The target is 50S ribosomal protein L17 from Candidatus Nasuia deltocephalinicola, a component of the large ribosomal subunit. The binder is a 73-residue helical minibinder.

Target sequence: MRHYFKFRSFGSSNSYRKSLFINLCNCLIKYEFLNIGLLKAKELKIFLEPIITISKNYSNFNFKFLYKKIKNIDTIFKLFKIIGPRYVFKNGGYLKIYKNGFRKGDNSSTCIISFV

Starting binder sequence: MSIAEVLTKLVEKADLSPDDREILQAFVKYLERIEKSGASKEEIVEIAEFAIEFLKQNGLYELARQLSKAVKQ

Structure prediction before any mutation:
């Protein structure tokens, strides 16, 4: 019966949305620069700022914590090897959002989010 | 034997929680990828040292010693 296929798809939209968000997180950490919508940039900043704070201090606990949130080993290694040490003397404010201002259409809400 | 192969065999023998096994398997896959792409010895050693520390903090000191020996080889 086709109803058991409903159970398989029941959680996929929520999982899909989380997967897209995590992919944006991975891209931001990889390229250190993204041009995206303002609301999404604010969402990324709120999510990633605590993660960057945790990445300053390597421990198995912190590694396991970040791995459960992100699941991308490349991202986790870059956080611990490069990003965390870069900001060890800074308390928050690792990411900044630069609004693109007016585009030719005047109604753009896009921005650039990057590491400071 | 490559560092990824050494770690693979150590992980197979280890008594690990599913979460810890998943993490060590991710280390293996990362090491395999960078070894095949010609990563420097320094880069390989750096990643292997994360794995060594992970094993130590899980109380797997003999496995950490064996991996450390392979890294120094």
């Amino acid at each position: 019966m086709r109803h058991y296929f409903k159970f398989r798809s029941f959680g996929s939209s929520n999982s899909y949305r989380k997967s897209l968000f995590i992919n944006l997180c991975n891209c931001l950490i990889k390229y250190e620069f993204l041009n995206i919508g303002l609301l999404k940039a604010k969402e990324l900043k709120i999510f990633l700022e605590p993660i960057i704070t945790i990445s300053k201090n390597y421990s198995n606990f912190n590694f396991k914590f970040l791995y459960k949130k992100i699941k991308n080993i490349d991202t986790i290694f870059k956080l611990f090897k490069i990003i965390g040490p870069r900001y060890v003397f800074k308390n928050g404010g690792y990411l900044k959002i630069y609004k693109n201002g007016f585009r030719k259409g005047d109604n753009s809400s896009t921005c650039i989010i990057s590491f400071v | 034997m490559s560092i990824a192969e050494v770690l693979t065999k150590l992980v197979e023998k280890a008594d690990l929680s599913p979460d810890d096994r998943e993490i060590l398997q991710a280390f293996v896959k990362y090491l395999e990828r960078i070894e095949k792409s010609g990563a420097s010895k320094e880069e390989i050693v750096e990643i292997a040292e994360f794995a060594i520390e992970f094993l130590k903090q899980n109380g797997l000191y003999e496995l950490a010693r064996q991996l450390s020996k392979a890294v120094k080889q």

The site is a mostly helical surface running from Y58 to K81 of the target. It mixes aromatic and aliphatic residues (Y58, F63, Y67, I73, F77, F80) with polar and charged ones (N60, K64, K71, D74, K81), and the binder faces it with helices 2 and 3.

All structures and outcomes here are predictions from a model, untested by experiment. Each candidate is made from, and compared with, the parent sequence, meaning the best design up to that point. Edited positions are always the binder's.

## Candidate 1: position 50

The edit is F to V at position 50, in helix 3, where the ring lies against target Y58, F77, F80 and K81. Computed binding goes down sharply, and the edit is dropped. The model can no longer place the binder reliably. Valine is probably too small to fill the space among these aromatics.

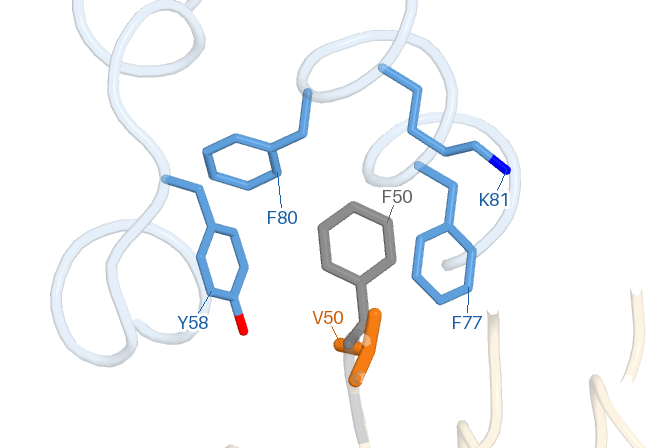
F to V at position 50 beside target Y58, F77, F80 and K81, with the old side chain gray, the new one orange and target residues blue. Only one of the repeated predictions is pictured each time, with dashes for its possible hydrogen bonds; the text goes by what most predictions agree on, which may be fewer bonds.

## Candidate 2: position 47

I to M at position 47 replaces a helix 3 residue that touches target F77. This candidate is a poorer predicted binder and is set aside. Methionine still reaches F77, while binder E46 stops resting on target K81 and binder N58 gains a hydrogen bond to target K64. The flexible chain may fit less snugly than isoleucine.

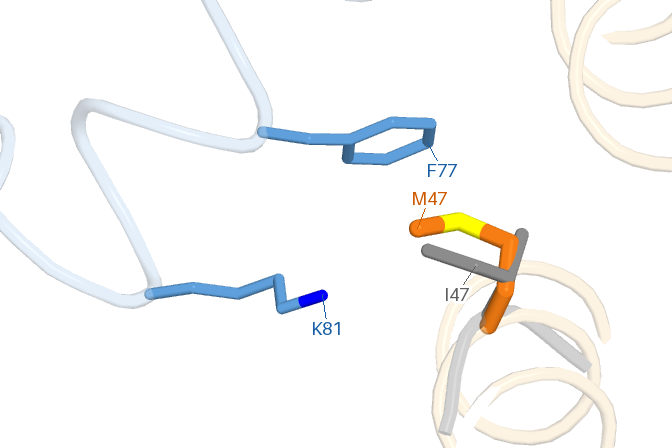
I to M at position 47, with target F77 and K81.

## Candidate 3: positions 53 and 54

Helix 3 takes two edits, E to A at position 53 and F to L at position 54. The glutamate touches target Y58; the phenylalanine touches target N60 and K64 and has a backbone hydrogen bond to N60. The modelled interaction gets weaker, so the parent sequence stands. Alanine still meets Y58, but leucine keeps only its packing against N60, and binder A26 loses target I73. Reduced coverage is a plausible cause, though the two edits cannot be separated.

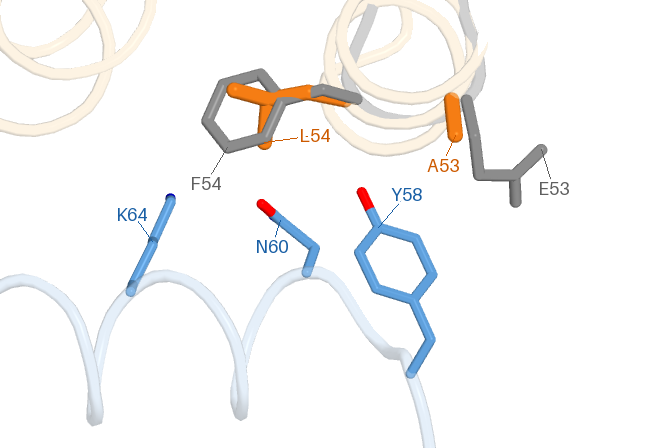
E to A at position 53 and F to L at position 54, with target Y58, N60 and K64.

## Candidate 4: position 33

R to P at position 33 changes the helix 2 arginine that forms a salt bridge with target D74. The edit is computed to be unfavorable and is not kept. Proline makes no lasting contact, and binder F27 loses target F77, although binder N58 gains hydrogen bonds to target N60 and K64. Both the missing charge pair and proline's tendency to disrupt helices could contribute.

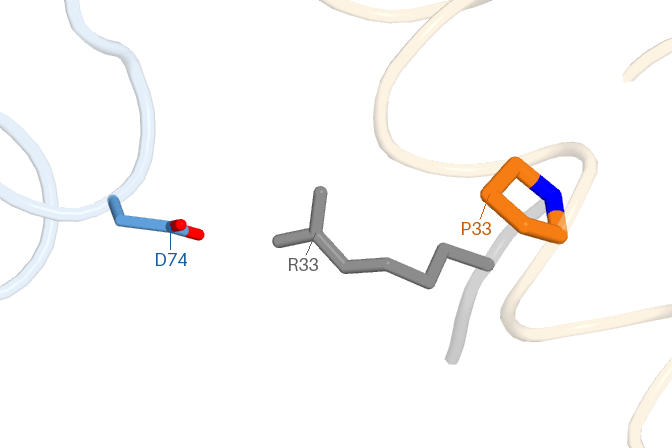
R to P at position 33, with target D74.

## Candidate 5: position 54

Here the edit is F to E at position 54, whose ring sits against target N60 and K64. By the model, this candidate is less likely to bind, and it is discarded. Glutamate hydrogen bonds to N60, but loses the packing and forms no salt bridge with K64. A broad nonpolar face seems to suit this spot better than a charge.

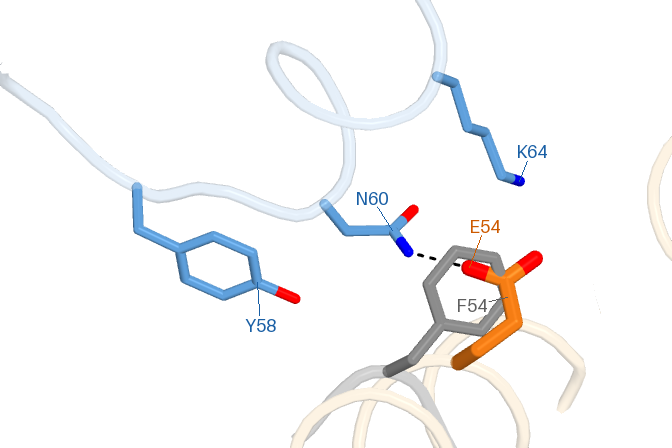
F to E at position 54, with target Y58, N60 and K64.

## Candidate 6: position 22

E to I at position 22 alters a helix 2 residue that leans on target Y67 and forms a salt bridge with target K71. Computed binding goes down, so the glutamate stays. Isoleucine keeps the Y67 contact without the bridge, and packing is lost between binder A26 and target Y67 and between binder E46 and target K81. These wider shifts may matter more than the charge itself.

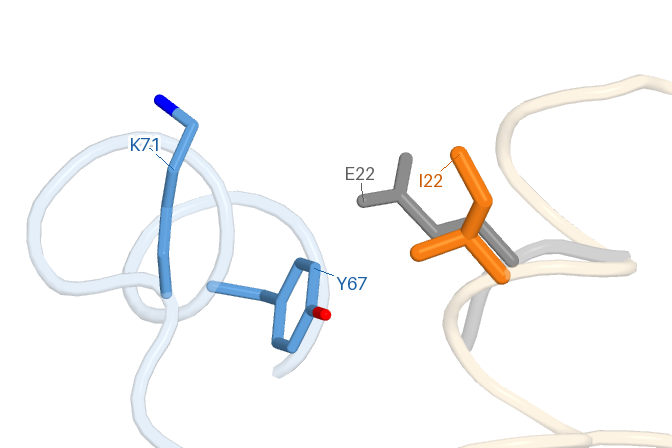
E to I at position 22, with target Y67 and K71.

## Candidate 7: position 58

The edit is N to Y at position 58, in helix 3, where asparagine only grazes target N60 and K64. The modelled interaction gets weaker, and the edit is dropped. The new tyrosine lies against K64 and hydrogen bonds to it, while binder E53 and Q57 add hydrogen bonds to N60. These added contacts do not explain the decline.

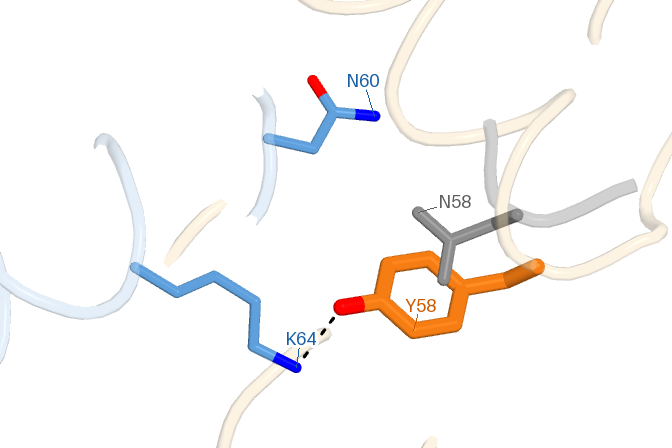
N to Y at position 58, with target N60 and K64.

## Candidate 8: positions 33 and 50

This candidate combines R to Y at position 33, the partner of target D74, with F to Y at position 50, amid target Y58, F77, F80 and K81. It is a much poorer predicted binder, and neither edit is kept. No dependable bound arrangement emerges. Burying a hydroxyl among nonpolar rings could be costly, as could losing the salt bridge, but neither effect is isolated.

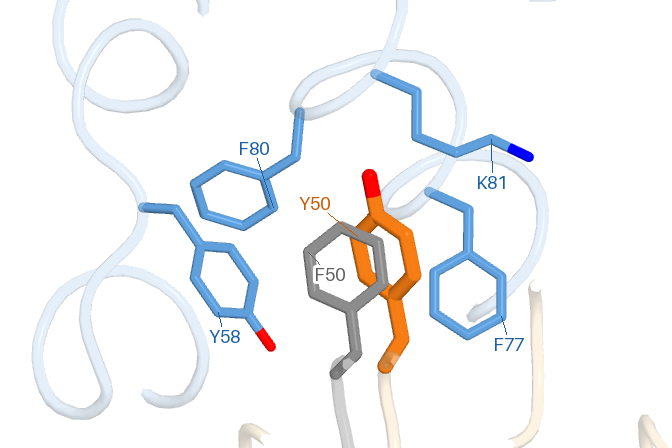
F to Y at position 50, with target Y58, F77, F80 and K81.

## Candidate 9: positions 23 and 26

In helix 2, I to L at position 23 comes with A to Q at position 26. The isoleucine touches target F63, K64 and Y67, and the alanine target Y67 and I73. The pair is computed to be unfavorable, leaving the parent sequence unchanged. Leucine loses K64, glutamine loses Y67, and binder E22 parts from both target Y67 and K71. The new shapes may together nudge this stretch of helix away.

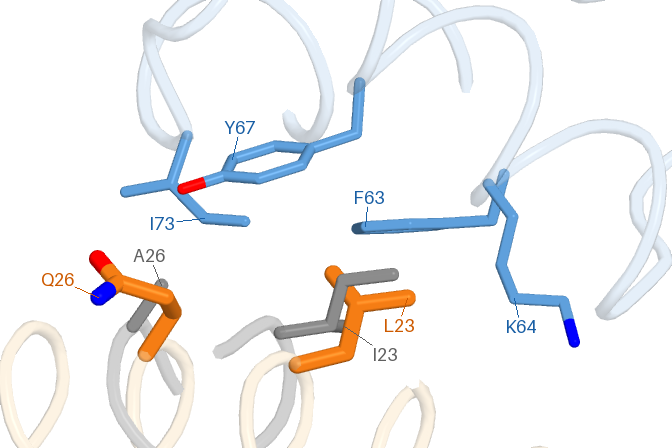
I to L at position 23 and A to Q at position 26, with target F63, K64, Y67 and I73.

## Candidate 10: positions 19 and 57

The edits are D to A at position 19, in helix 2, and Q to R at position 57, in helix 3. The aspartate just brushes target K68; the glutamine touches target N60 and hydrogen bonds to its backbone. Computed binding goes up, and both edits enter the parent sequence.

Alanine has no consistent contact, while arginine lies along target Y58 and N60. Binder F50 gains target F63 and I76, and binder E53 forms a salt bridge with target K81. Meanwhile, binder F27 and Y30 lose target F77, and binder E46 no longer packs against K81. A better seated F50 may explain the gain, but neither edit can be credited alone.

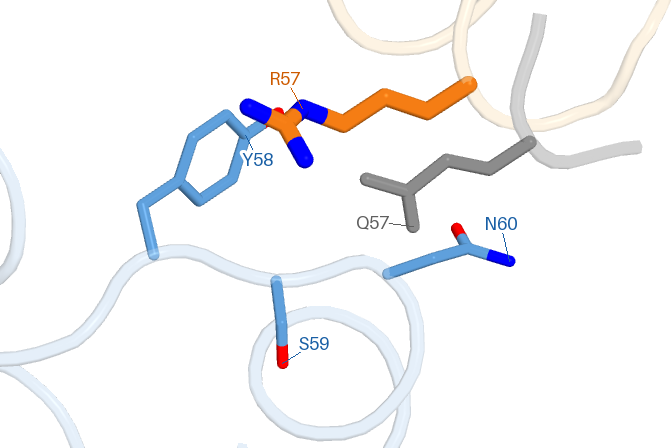
Q to R at position 57, with target Y58, S59 and N60.

## Candidate 11: position 30

Y to T at position 30 replaces a helix 2 ring that now touches target I73 and D74. The modelled interaction gets much stronger, and the edit is carried forward. Threonine touches only I73, and binder E46 comes to rest on target F77. The smaller side chain may let the binder settle more comfortably onto the site.

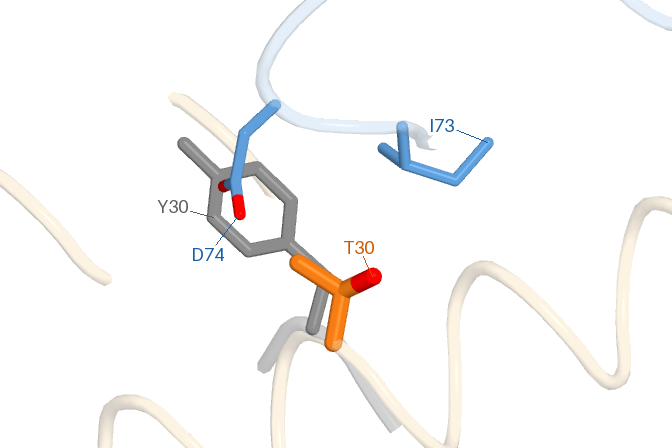
Y to T at position 30, with target I73 and D74.

## Candidate 12: positions 22 and 50

E to Q at position 22 is paired with F to L at position 50. The glutamate contacts target Y67 and K71, and the phenylalanine target Y58, F63, I76, F77 and K81. By the model, the candidate is far less likely to bind, and it is discarded. Its placement is too uncertain to assign contacts. Loss of the ring is the likelier cause, given candidate 1, although the glutamine may contribute.

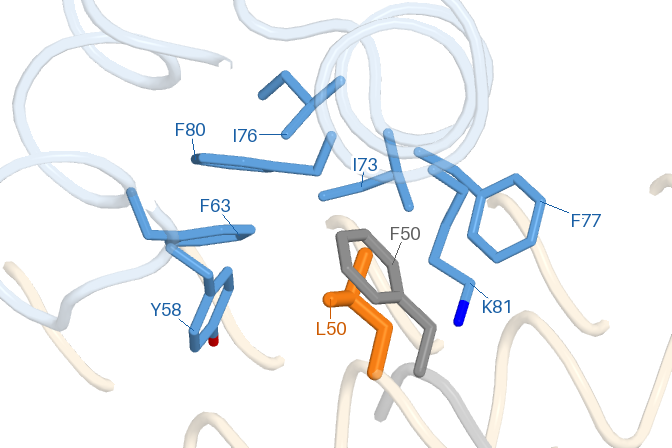
F to L at position 50, with target Y58, F63, I73, I76, F77, F80 and K81.

## Candidate 13: positions 27 and 53

The edits are F to M at position 27 and E to G at position 53. The helix 2 phenylalanine touches target F63 and I73; the glutamate touches target Y58 and pairs with target K81. Computed binding goes down steeply, so the parent sequence stands. The model finds no convincing way to seat the binder. Losing the ring, losing the salt bridge or loosening helix 3 with glycine could each be responsible.

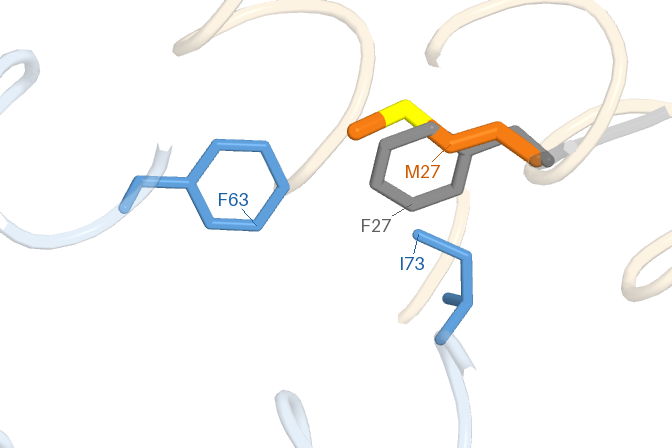
F to M at position 27, with target F63 and I73.

## Candidate 14: position 57

R to M at position 57 changes a residue that, in the current parent sequence, touches only target Y58. The result is a better predicted binder and becomes the parent sequence. Methionine spreads across target Y58, S59, N60 and F63. Binder F50 also reaches target I73, and binder E53 hydrogen bonds to target Y58. An uncharged, hydrophobic chain probably lies against this patch more readily than arginine.

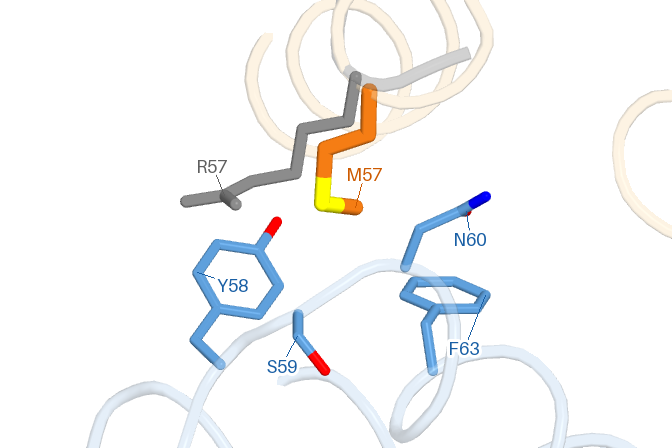
R to M at position 57, with target Y58, S59, N60 and F63.

## Candidate 15: position 22

The edit is E to V at position 22, where glutamate still rests on target Y67 and pairs with target K71. Computed binding is essentially unchanged, and the edit is not adopted. Valine keeps Y67 and gives up the salt bridge, suggesting that the bridge is dispensable here. Isoleucine fared worse, but in an earlier parent sequence, so either size or context could account for the difference.

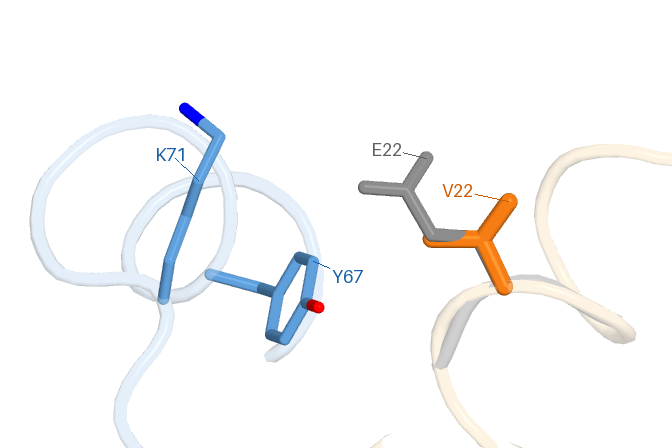
E to V at position 22, with target Y67 and K71.

## Candidate 16: position 57

M to F at position 57 replaces the chain covering target Y58, S59, N60 and F63. The modelled interaction stays about level, and methionine is retained. Phenylalanine keeps all of these contacts except F63, so either hydrophobic side chain appears to serve.

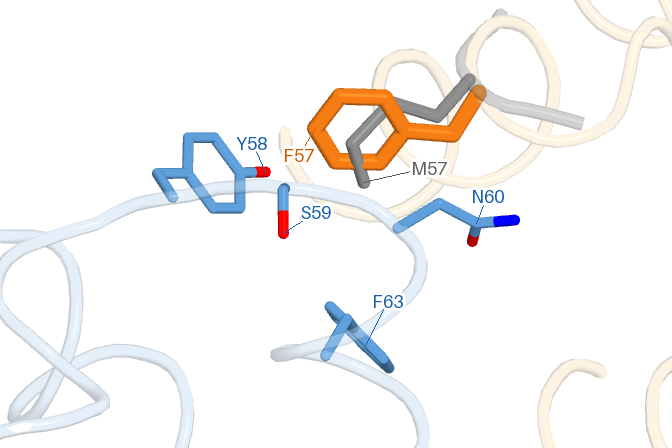
M to F at position 57, with target Y58, S59, N60 and F63.

## What the target wants from a binder

The best design is candidate 14, a far better predicted binder than the start, with a confidently modelled interface. It carries D to A at position 19, Y to T at position 30 and Q to M at position 57.

Final binder sequence: MSIAEVLTKLVEKADLSPADREILQAFVKTLERIEKSGASKEEIVEIAEFAIEFLKMNGLYELARQLSKAVKQ

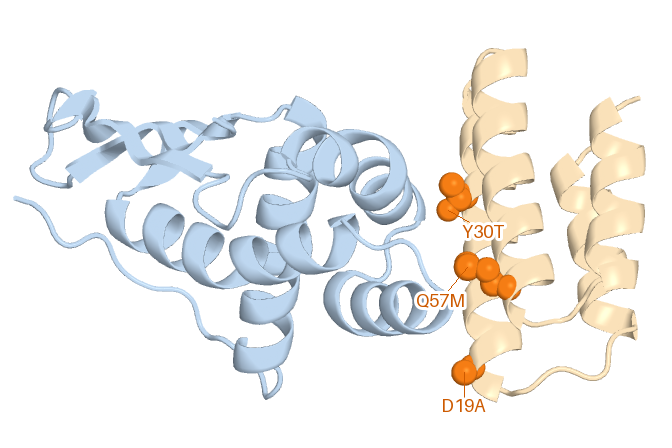
The final complex, with the target pale blue, the binder pale orange and side chains that differ from the start as orange spheres.

The predictions favor a hydrophobic core built on binder F50, set among target Y58, F63, I73, I76 and F77; every candidate replacing it suffers a large drop in computed binding. Around it, they favor keeping binder I47 and F54, with a small residue such as threonine at position 30 and methionine or phenylalanine at position 57. Binder I23, A26, F27 and E53 also appear worth keeping, though that evidence comes only from paired edits.

At the rim, binder D20, R33 and E53 pair with target K64, D74 and K81 respectively, while position 22 accepts glutamate or valine in the final design. The predictions argue against proline at binder position 33, methionine at 47, glutamate at 54 and tyrosine at 30 or 58, even where the larger residue makes more contacts.